Q: One tyrosine on a target helix is touched by both a loop and the framework of the starting nanobody. Which proteins are these?

A: The target is a putative peptidoglycan binding domain-containing protein from Aneurinibacillus thermoaerophilus, and the binder is a single VHH domain. All structures and binding effects described here are computed predictions, not measurements.

Q: The target sequence is: MRNRDIEELYEKVPVGTIVIVEGPITGHKDLTYHVLVRGSRGTLVQLVQNHLRAAGFYHGTCHGIFDRSTEQAVTQFQKQSNLPVTKQIHETDLLYLGIIE

The starting binder is: QVQLQESGGGLVQAGGSLRLSCAASGRTDSLSRMAWFRQTPGKEREFVAAITLSRGRTLYADSVKGRLTISRGNAKNTVSLQMNVLKPDDTAVYYCAADERYYGPGNTYWGQGTQVTVSS

Co-folded model of the target and the binder:
């Protein structure tokens, strides 16, 4: 629904991925996603923080900066989900958080 | 609440193929995705592949892309893992996993595991 209304407001970025979602992404199975690491910034980081908070892993402000608190939340999420504990957000993490479907 | 039953493991020569299956039973309406993991002795469980039950979106570990294919049977809450061009490094116990709809990974259900052995 809302993720189907992605506007052309977002600037061109290098080949990789741009994901702008307010809810689960539907119908966009050929999208690829940028890896988020400590120090990453932007709307996708903010979305990850919101989903981690909803899941009970993150307790801070969803400010869109992949800081230490965010990294700790990602780490705990990965451990409890039996995912690779990369401390980073890869496409698999986005799927398990419910950000993409 | 949810029981997972795996089948299809066995011994196969390098370069060979196997097809694993997993059927979910019980209270399956809340399941959102199913996955395969594998584990060798002395190592942690490793993600292999996942598929969403809503739209069939698939994800794979880099080590298995192009060789392993996860698929679903929509009406049965059944997933399979087609394993082609098997290598000795693919030897492991393969576990089926299923997760409930929302966040909170404590709602993961696991099968008993099925042994896959790839001889050189």
């Amino acid at each position: 629904m809302r993720n189907r209304d992605i506007e052309e407001l977002y600037e061109k970025v290098p080949v990789g991925t741009i994901v702008i979602v307010e809810g689960p992404i539907t119908g966009h199975k050929d999208l690829t996603y940028h890896v988020l690491v400590r120090g990453s910034r932007g709307t996708l980081v903010q979305l990850v923080q919101n989903h981690l908070r909803a899941a009970g892993f993150y307790h801070g402000t969803c400010h869109g900066i992949f800081d230490r608190s965010t990294e700790q939340a990602v780490t705990q999420f990965q451990k409890q989900s039996n995912l690779p504990v990369t401390k980073q957000i890869h496409e698999t993490d986005l799927l398990y958080l419910g950000i993409i479907e | 609440q949810v029981q997972l039953q795996e089948s299809g493991g066995g011994l196969v020569q390098a370069g060979g193929s196997l097809r694993l299956s997993c059927a979910a039973s019980g209270r399956t309406d809340s399941l959102s995705r199913m996955a395969w993991f594998r584990q060798t002795p002395g190592k942690e469980r490793e993600f292999v592949a996942a598929i969403t039950l809503s739209r069939g979106r698939t994800l794979y570990a880099d080590s298995v892309k192009g060789r392993l294919t996860i698929s679903r049977g929509n009406a049965k809450n059944t997933v399979s893992l087609q394993m082609n061009v098997l290598k000795p490094d693919d030897t492991a116990v393969y576990y089926c996993a299923a997760d409930e709809r929302y966040y909170g990974p404590g709602n993961t259900y696991w099968g008993q595991g099925t042994q896959v052995t790839v001889s050189s």

How do they meet?

A: With each chain numbered sequentially, that tyrosine is target Tyr96, contacted by binder Arg33 in CDR1 and Phe47 in the framework. CDR2 covers target Glu91, Thr92, Leu95, Ile100 and the terminal Glu101, while CDR3's Pro105 lies against target Phe57, Gln80 and Ser81. Each mutant is compared with its parent, the best design so far.

Q: What happens with R33W in CDR1 and R55D in CDR2?

A: The modelled interface deteriorates sharply, and no reliable pose emerges. Binder Arg33 had hydrogen-bonded to the target Tyr96 backbone, and Arg55 had grazed target Glu101. A rigid indole may fit poorly and aspartate may repel the glutamate, but the effects cannot be separated.

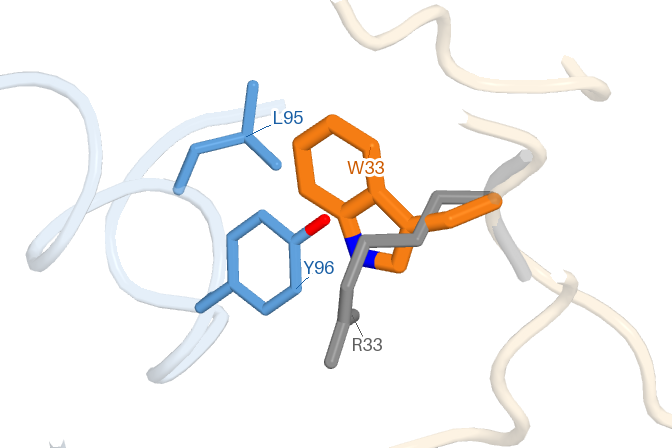
R33W, laid onto the parent's pose, near target Leu95 and Tyr96, with the old side chain gray, the new one orange and target residues blue. In every panel, a dashed line is a polar contact in that particular model; the description keeps to bonds found in a majority of the models.

Q: And Y103K, in CDR3?

A: It is predicted to strengthen binding and becomes the parent. The tyrosine only brushed target Ala55, and the lysine has no lasting contact. Binder Arg57 gains target Leu95 and Pro105 gains target Phe77, so the benefit may be indirect.

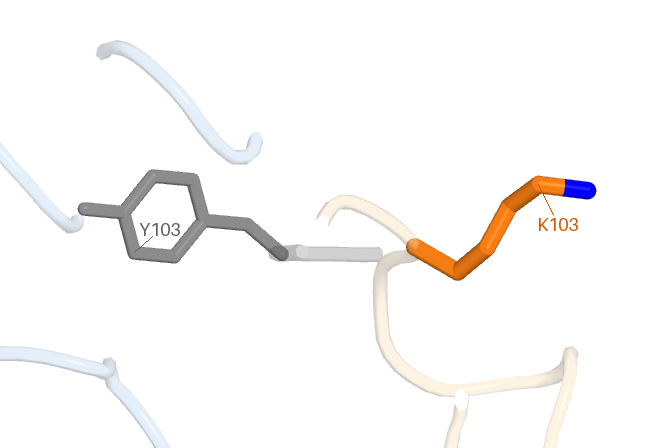
Y103K, with the old binder laid onto the new pose and no target residue near enough to draw.

Q: What does R33P do?

A: The modelled interaction gets weaker. Proline still touches target Leu95 and Tyr96 but cannot donate the hydrogen bond that arginine makes to the Leu95 backbone in this parent. Binder Phe47 also loses target Leu83. Nonpolar contact alone seems insufficient here.

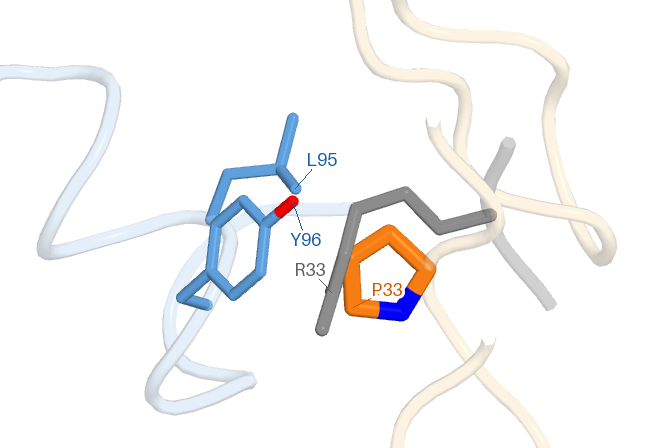
R33P beside target Leu95 and Tyr96.

Q: How does G104R in CDR3 fare?

A: It outperforms the parent in silico and is carried forward. Glycine had no stable contact, and arginine only skims target Ala55. Binder Pro105 loses target Phe77, but Arg101 now meets target Glu101 and hydrogen-bonds to the Gly98 backbone. Replacing a flexible glycine may settle the loop.

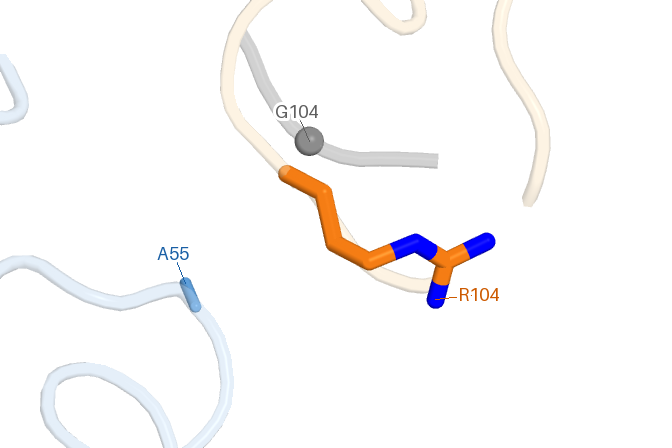
G104R near target Ala55.

Q: What about R33P together with K103Y?

A: The pair is predicted to destabilize the complex greatly. Proline forfeits Arg33's hydrogen bonds, which now reach the backbone of both target Leu95 and Tyr96. Binder Lys103 has come to rest against Tyr96, whereas the tyrosine finds no steady partner. New contacts from binder Asp99 to target Tyr96 and Pro105 to target Ala55 apparently fail to compensate.

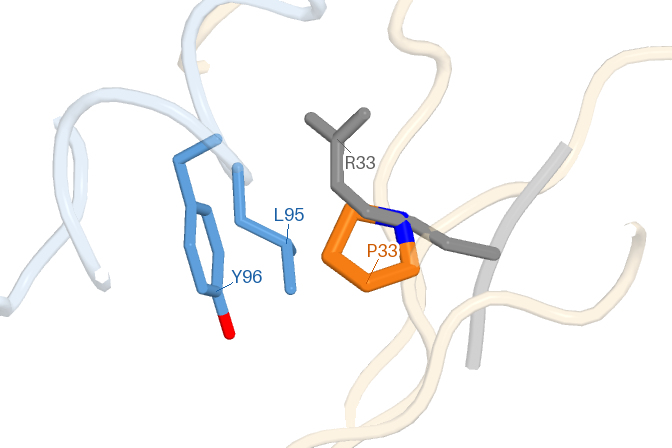
R33P with target Leu95 and Tyr96.

Q: And T52K in CDR2 with R101N in CDR3?

A: The mutant underperforms badly in silico, with no dependable placement. Binder Thr52 sat against target Leu95 and Glu101, where lysine may be too long. Neutral asparagine cannot replace binder Arg101's salt bridge to target Glu101. Either mutation could be responsible.

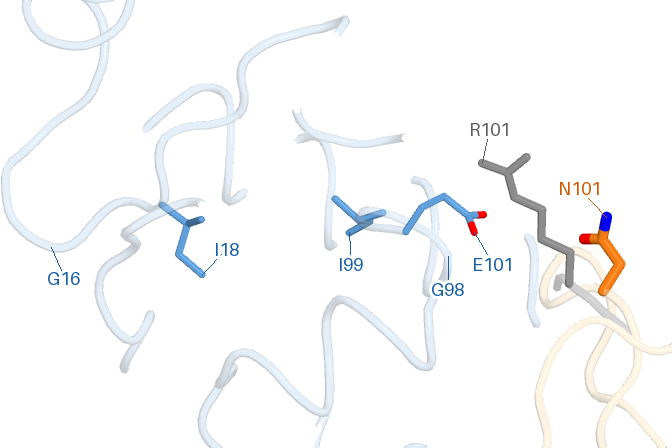
R101N with target Gly16, Ile18, Gly98, Ile99 and Glu101.

Q: What does K103L do?

A: It is predicted to weaken binding considerably. Leucine loses the lysine's contact with target Tyr96. Although binder Pro105 regains target Phe77, Arg33 lets go of target Leu95 and Arg101 loses its bond to target Gly98, suggesting that the disturbance spreads.

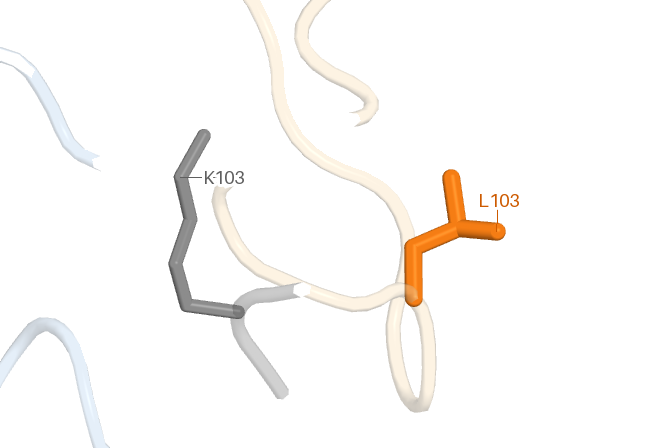
K103L, with the old binder laid onto the new pose and no target residue within drawing range.

Q: How about D99N, at the base of CDR3?

A: The modelled interaction gets much weaker. Both side chains merely graze target Tyr96, yet the binder shifts. It gains contacts at target Ala55 and Phe77, but its Arg33, Arg57 and Arg101 lose hydrogen bonds to the backbone of target Leu95, Glu101 and Gly98, respectively. The aspartate's charge may help organize the binder's loops.

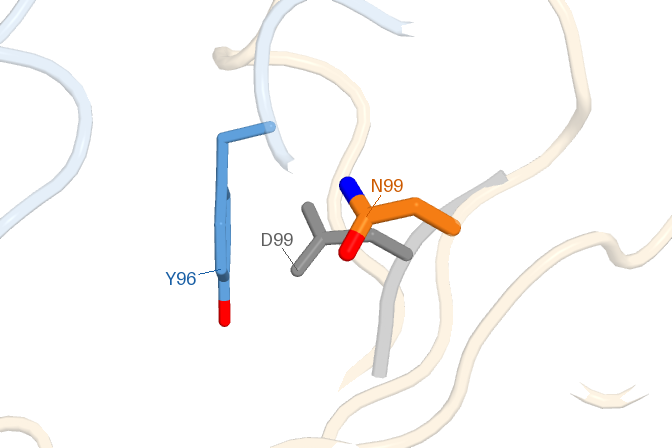
D99N near target Tyr96.

Q: What comes of R33L with L59F in CDR2?

A: The modelled interface deteriorates severely, leaving the pose uncertain. Leucine cannot supply binder Arg33's hydrogen bonds, and phenylalanine may crowd the spot where binder Leu59 met target Glu91, Thr92 and Leu95. Their shares of the loss are unknown.

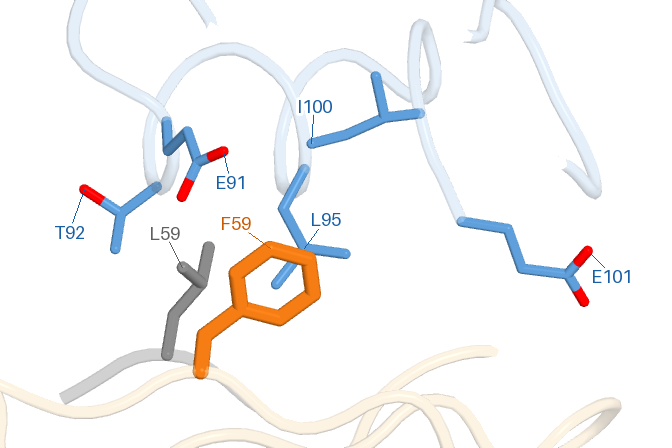
L59F with target Glu91, Thr92, Leu95, Ile100 and Glu101.

Q: And Y102L with R104H, both in CDR3?

A: A large destabilization of the complex is predicted. Binder Tyr102 lay against target His51 and Gly98, while leucine touches target Phe77 instead. Histidine loses Arg104's faint contact with target Ala55. Binder Arg33 and Arg101 also lose packing, so the pair may unseat its neighbours.

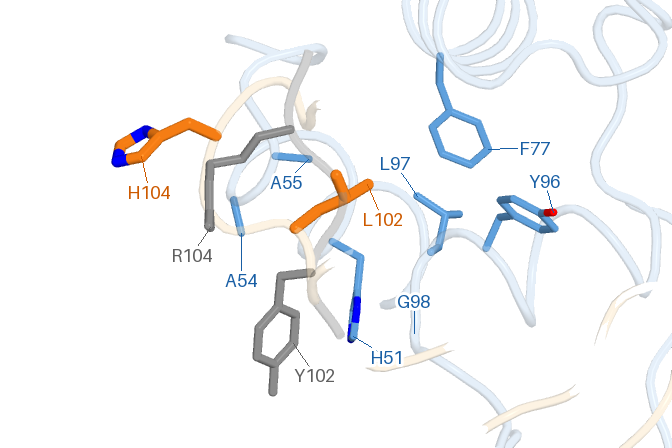
Y102L and R104H among target His51, Ala54, Ala55, Phe77, Tyr96, Leu97 and Gly98.

Q: What happens with S54R in CDR2 and K103Y?

A: The modelled interface improves, and both mutations pass into the parent. Binder Arg54 only brushes target Glu101, giving up the serine's hydrogen bond. Where Lys103 touched just target Tyr96, Tyr103 nestles among target Phe57, Phe77, Gln80, Ser81 and Tyr96. It hydrogen-bonds to the Gln80 backbone and pairs backbone to backbone with Tyr96, while binder Arg104 settles against target Ala54 and Ala55.

A ring with a polar tip suits this aromatic, polar-edged pocket. Yet Tyr103 missed it in earlier designs, so the fit seems to depend on context, and neither mutation earns sole credit.

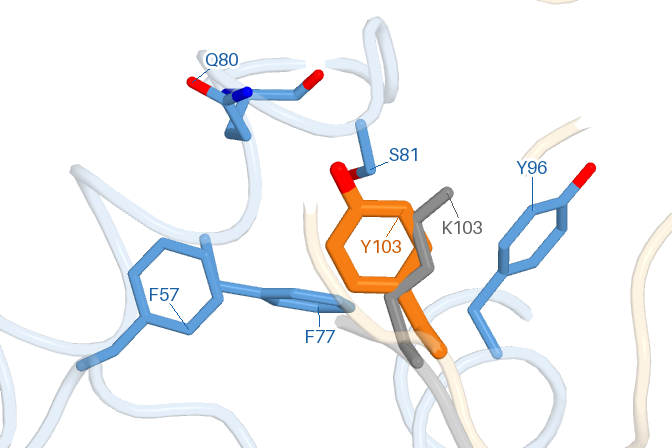
K103Y with target Phe57, Phe77, Gln80, Ser81 and Tyr96.

Q: What about Y103N with P105G?

A: This mutant underperforms in silico. Asparagine vacates the pocket and only skims target Tyr96. Glycine loses the proline's contact with target Phe57 and scarcely reaches Gln80. Less bulk and a floppier loop could both contribute.

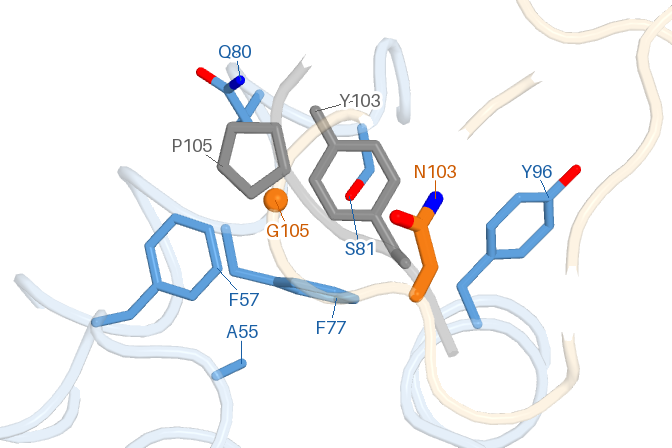
Y103N and P105G with target Ala55, Phe57, Phe77, Gln80, Ser81 and Tyr96.

Q: And Y102W with Y103T?

A: Binding is predicted to weaken markedly. Tryptophan keeps the contacts with target His51 and Gly98, but threonine only grazes target Tyr96, and binder Arg104 loses target Ala54. The emptied pocket is a plausible cause, though the tryptophan cannot be cleared.

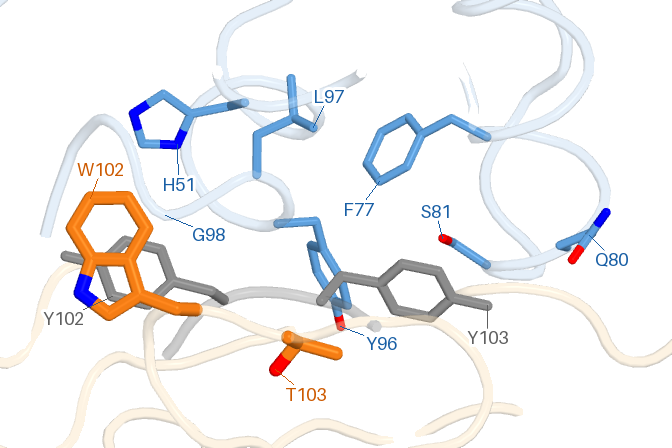
Y103T and Y102W with target His51, Phe77, Gln80, Ser81, Tyr96, Leu97 and Gly98.

Q: What does R101G do?

A: The modelled interaction becomes far weaker. The salt bridge to target Glu101 and the hydrogen bond to Gly98 disappear, and glycine hardly reaches target Leu95 and Gly98. Binder Tyr103 gains target Ala55, but Tyr102 and Thr52 lose contacts, so the arginine probably braces nearby residues too.

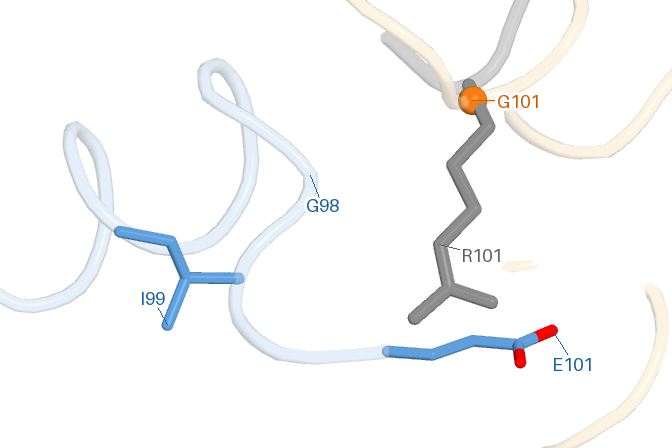
R101G with target Gly98, Ile99 and Glu101.

Q: How does Y103L fare?

A: It is predicted to destabilize the complex substantially. Leucine retains only target Phe77 and none of the tyrosine's hydrogen bonds. Binder Arg101 loses its bond to target Gly98, and Tyr102 loses target His51. Hydrophobicity alone does not appear to satisfy this pocket.

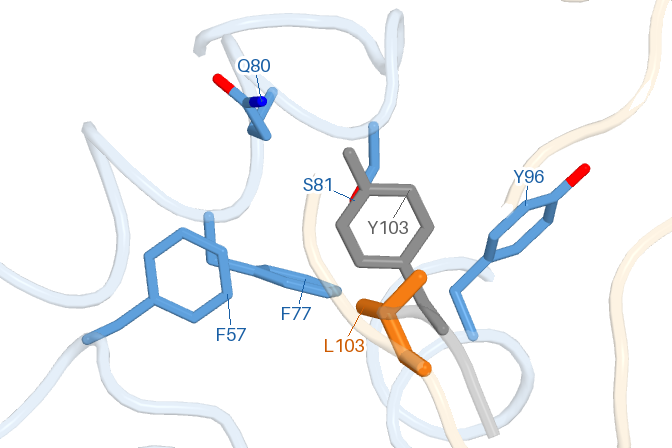
Y103L with target Phe57, Phe77, Gln80, Ser81 and Tyr96.

Q: And Y103Q?

A: The modelled interface deteriorates. Glutamine makes no persistent contact, and binder Arg104 loses target Ala54. Binder Arg55 gains a hydrogen bond to the target Glu101 backbone and Trp110 touches target Asn82, but polarity seems no substitute for the ring.

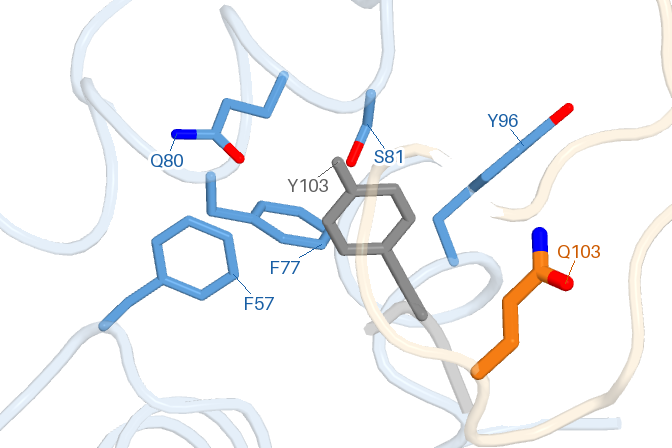
Y103Q with target Phe57, Phe77, Gln80, Ser81 and Tyr96.

Q: What about R33I?

A: It underperforms heavily in silico, with no trustworthy pose. Isoleucine's side chain cannot hydrogen-bond to the backbone of target Leu95 and Tyr96. Like the other replacements here, it suggests that arginine's reach and polar tip matter.

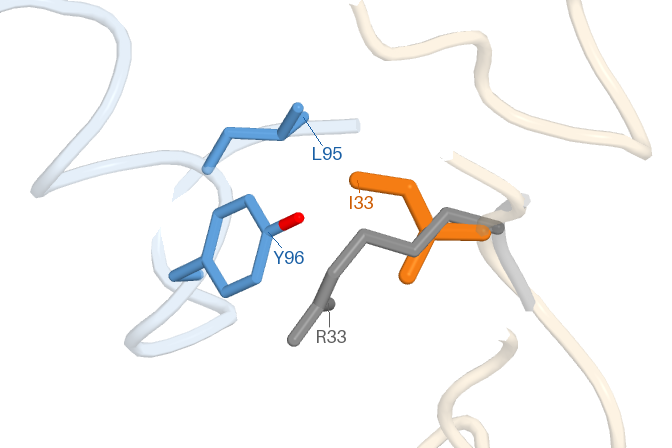
R33I, laid onto the parent's pose, near target Leu95 and Tyr96.

Q: And R55Y with Y103A?

A: The pair is predicted to weaken binding. Binder Tyr55 keeps the contact with target Glu101 but lacks a complementary charge. Alanine touches only target Phe77 and Leu97, probably leaving the pocket underfilled. Binder Arg57 also loses its bond to the target Glu101 backbone, and Arg104 loses target Ala54.

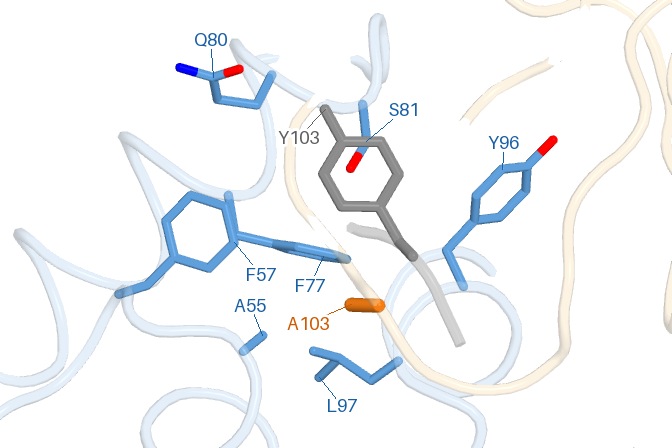
Y103A with target Ala55, Phe57, Phe77, Gln80, Ser81, Tyr96 and Leu97.

Q: Which design is best overall?

A: The mutant that brings in S54R and K103Y. With tyrosine restored, it differs from the start only by S54R and G104R, yet it is predicted to bind far more strongly, with a confidently modelled interface.

Its sequence is: QVQLQESGGGLVQAGGSLRLSCAASGRTDSLSRMAWFRQTPGKEREFVAAITLRRGRTLYADSVKGRLTISRGNAKNTVSLQMNVLKPDDTAVYYCAADERYYRPGNTYWGQGTQVTVSS

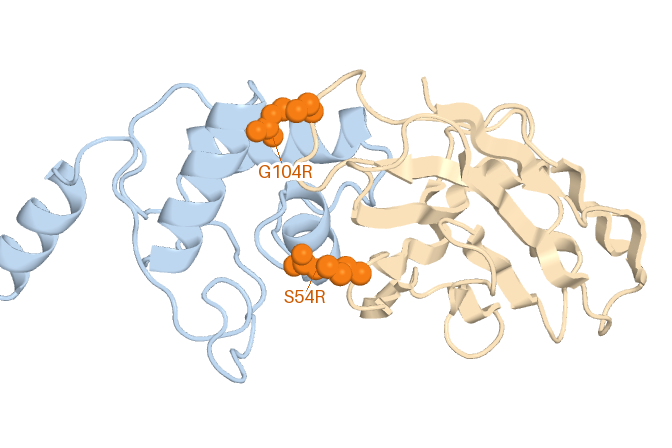
The final complex, with the target pale blue, the binder pale orange and side chains that differ from the start as orange spheres.

Q: What does this target want from a binder?

A: The predictions favor long, positive side chains around the end of the target chain. Binder Arg33 bonds to the backbone of target Leu95 and Tyr96, Arg101 engages target Gly98 and Glu101, and Arg57 forms a salt bridge with target Glu91. In CDR3 they favor Tyr103 in the pocket lined by target Phe57, Phe77 and Tyr96, flanked by binder Tyr102, Arg104 and Pro105. Binder Thr52, Leu59, Phe37 and Phe47 add packing, though none is tested alone.

They disfavor nonpolar replacements for binder Arg33, removing Arg101's charge, neutralizing Asp99 despite its faint contact, and trading Tyr103 for a smaller or nonaromatic side chain once it is seated in the pocket.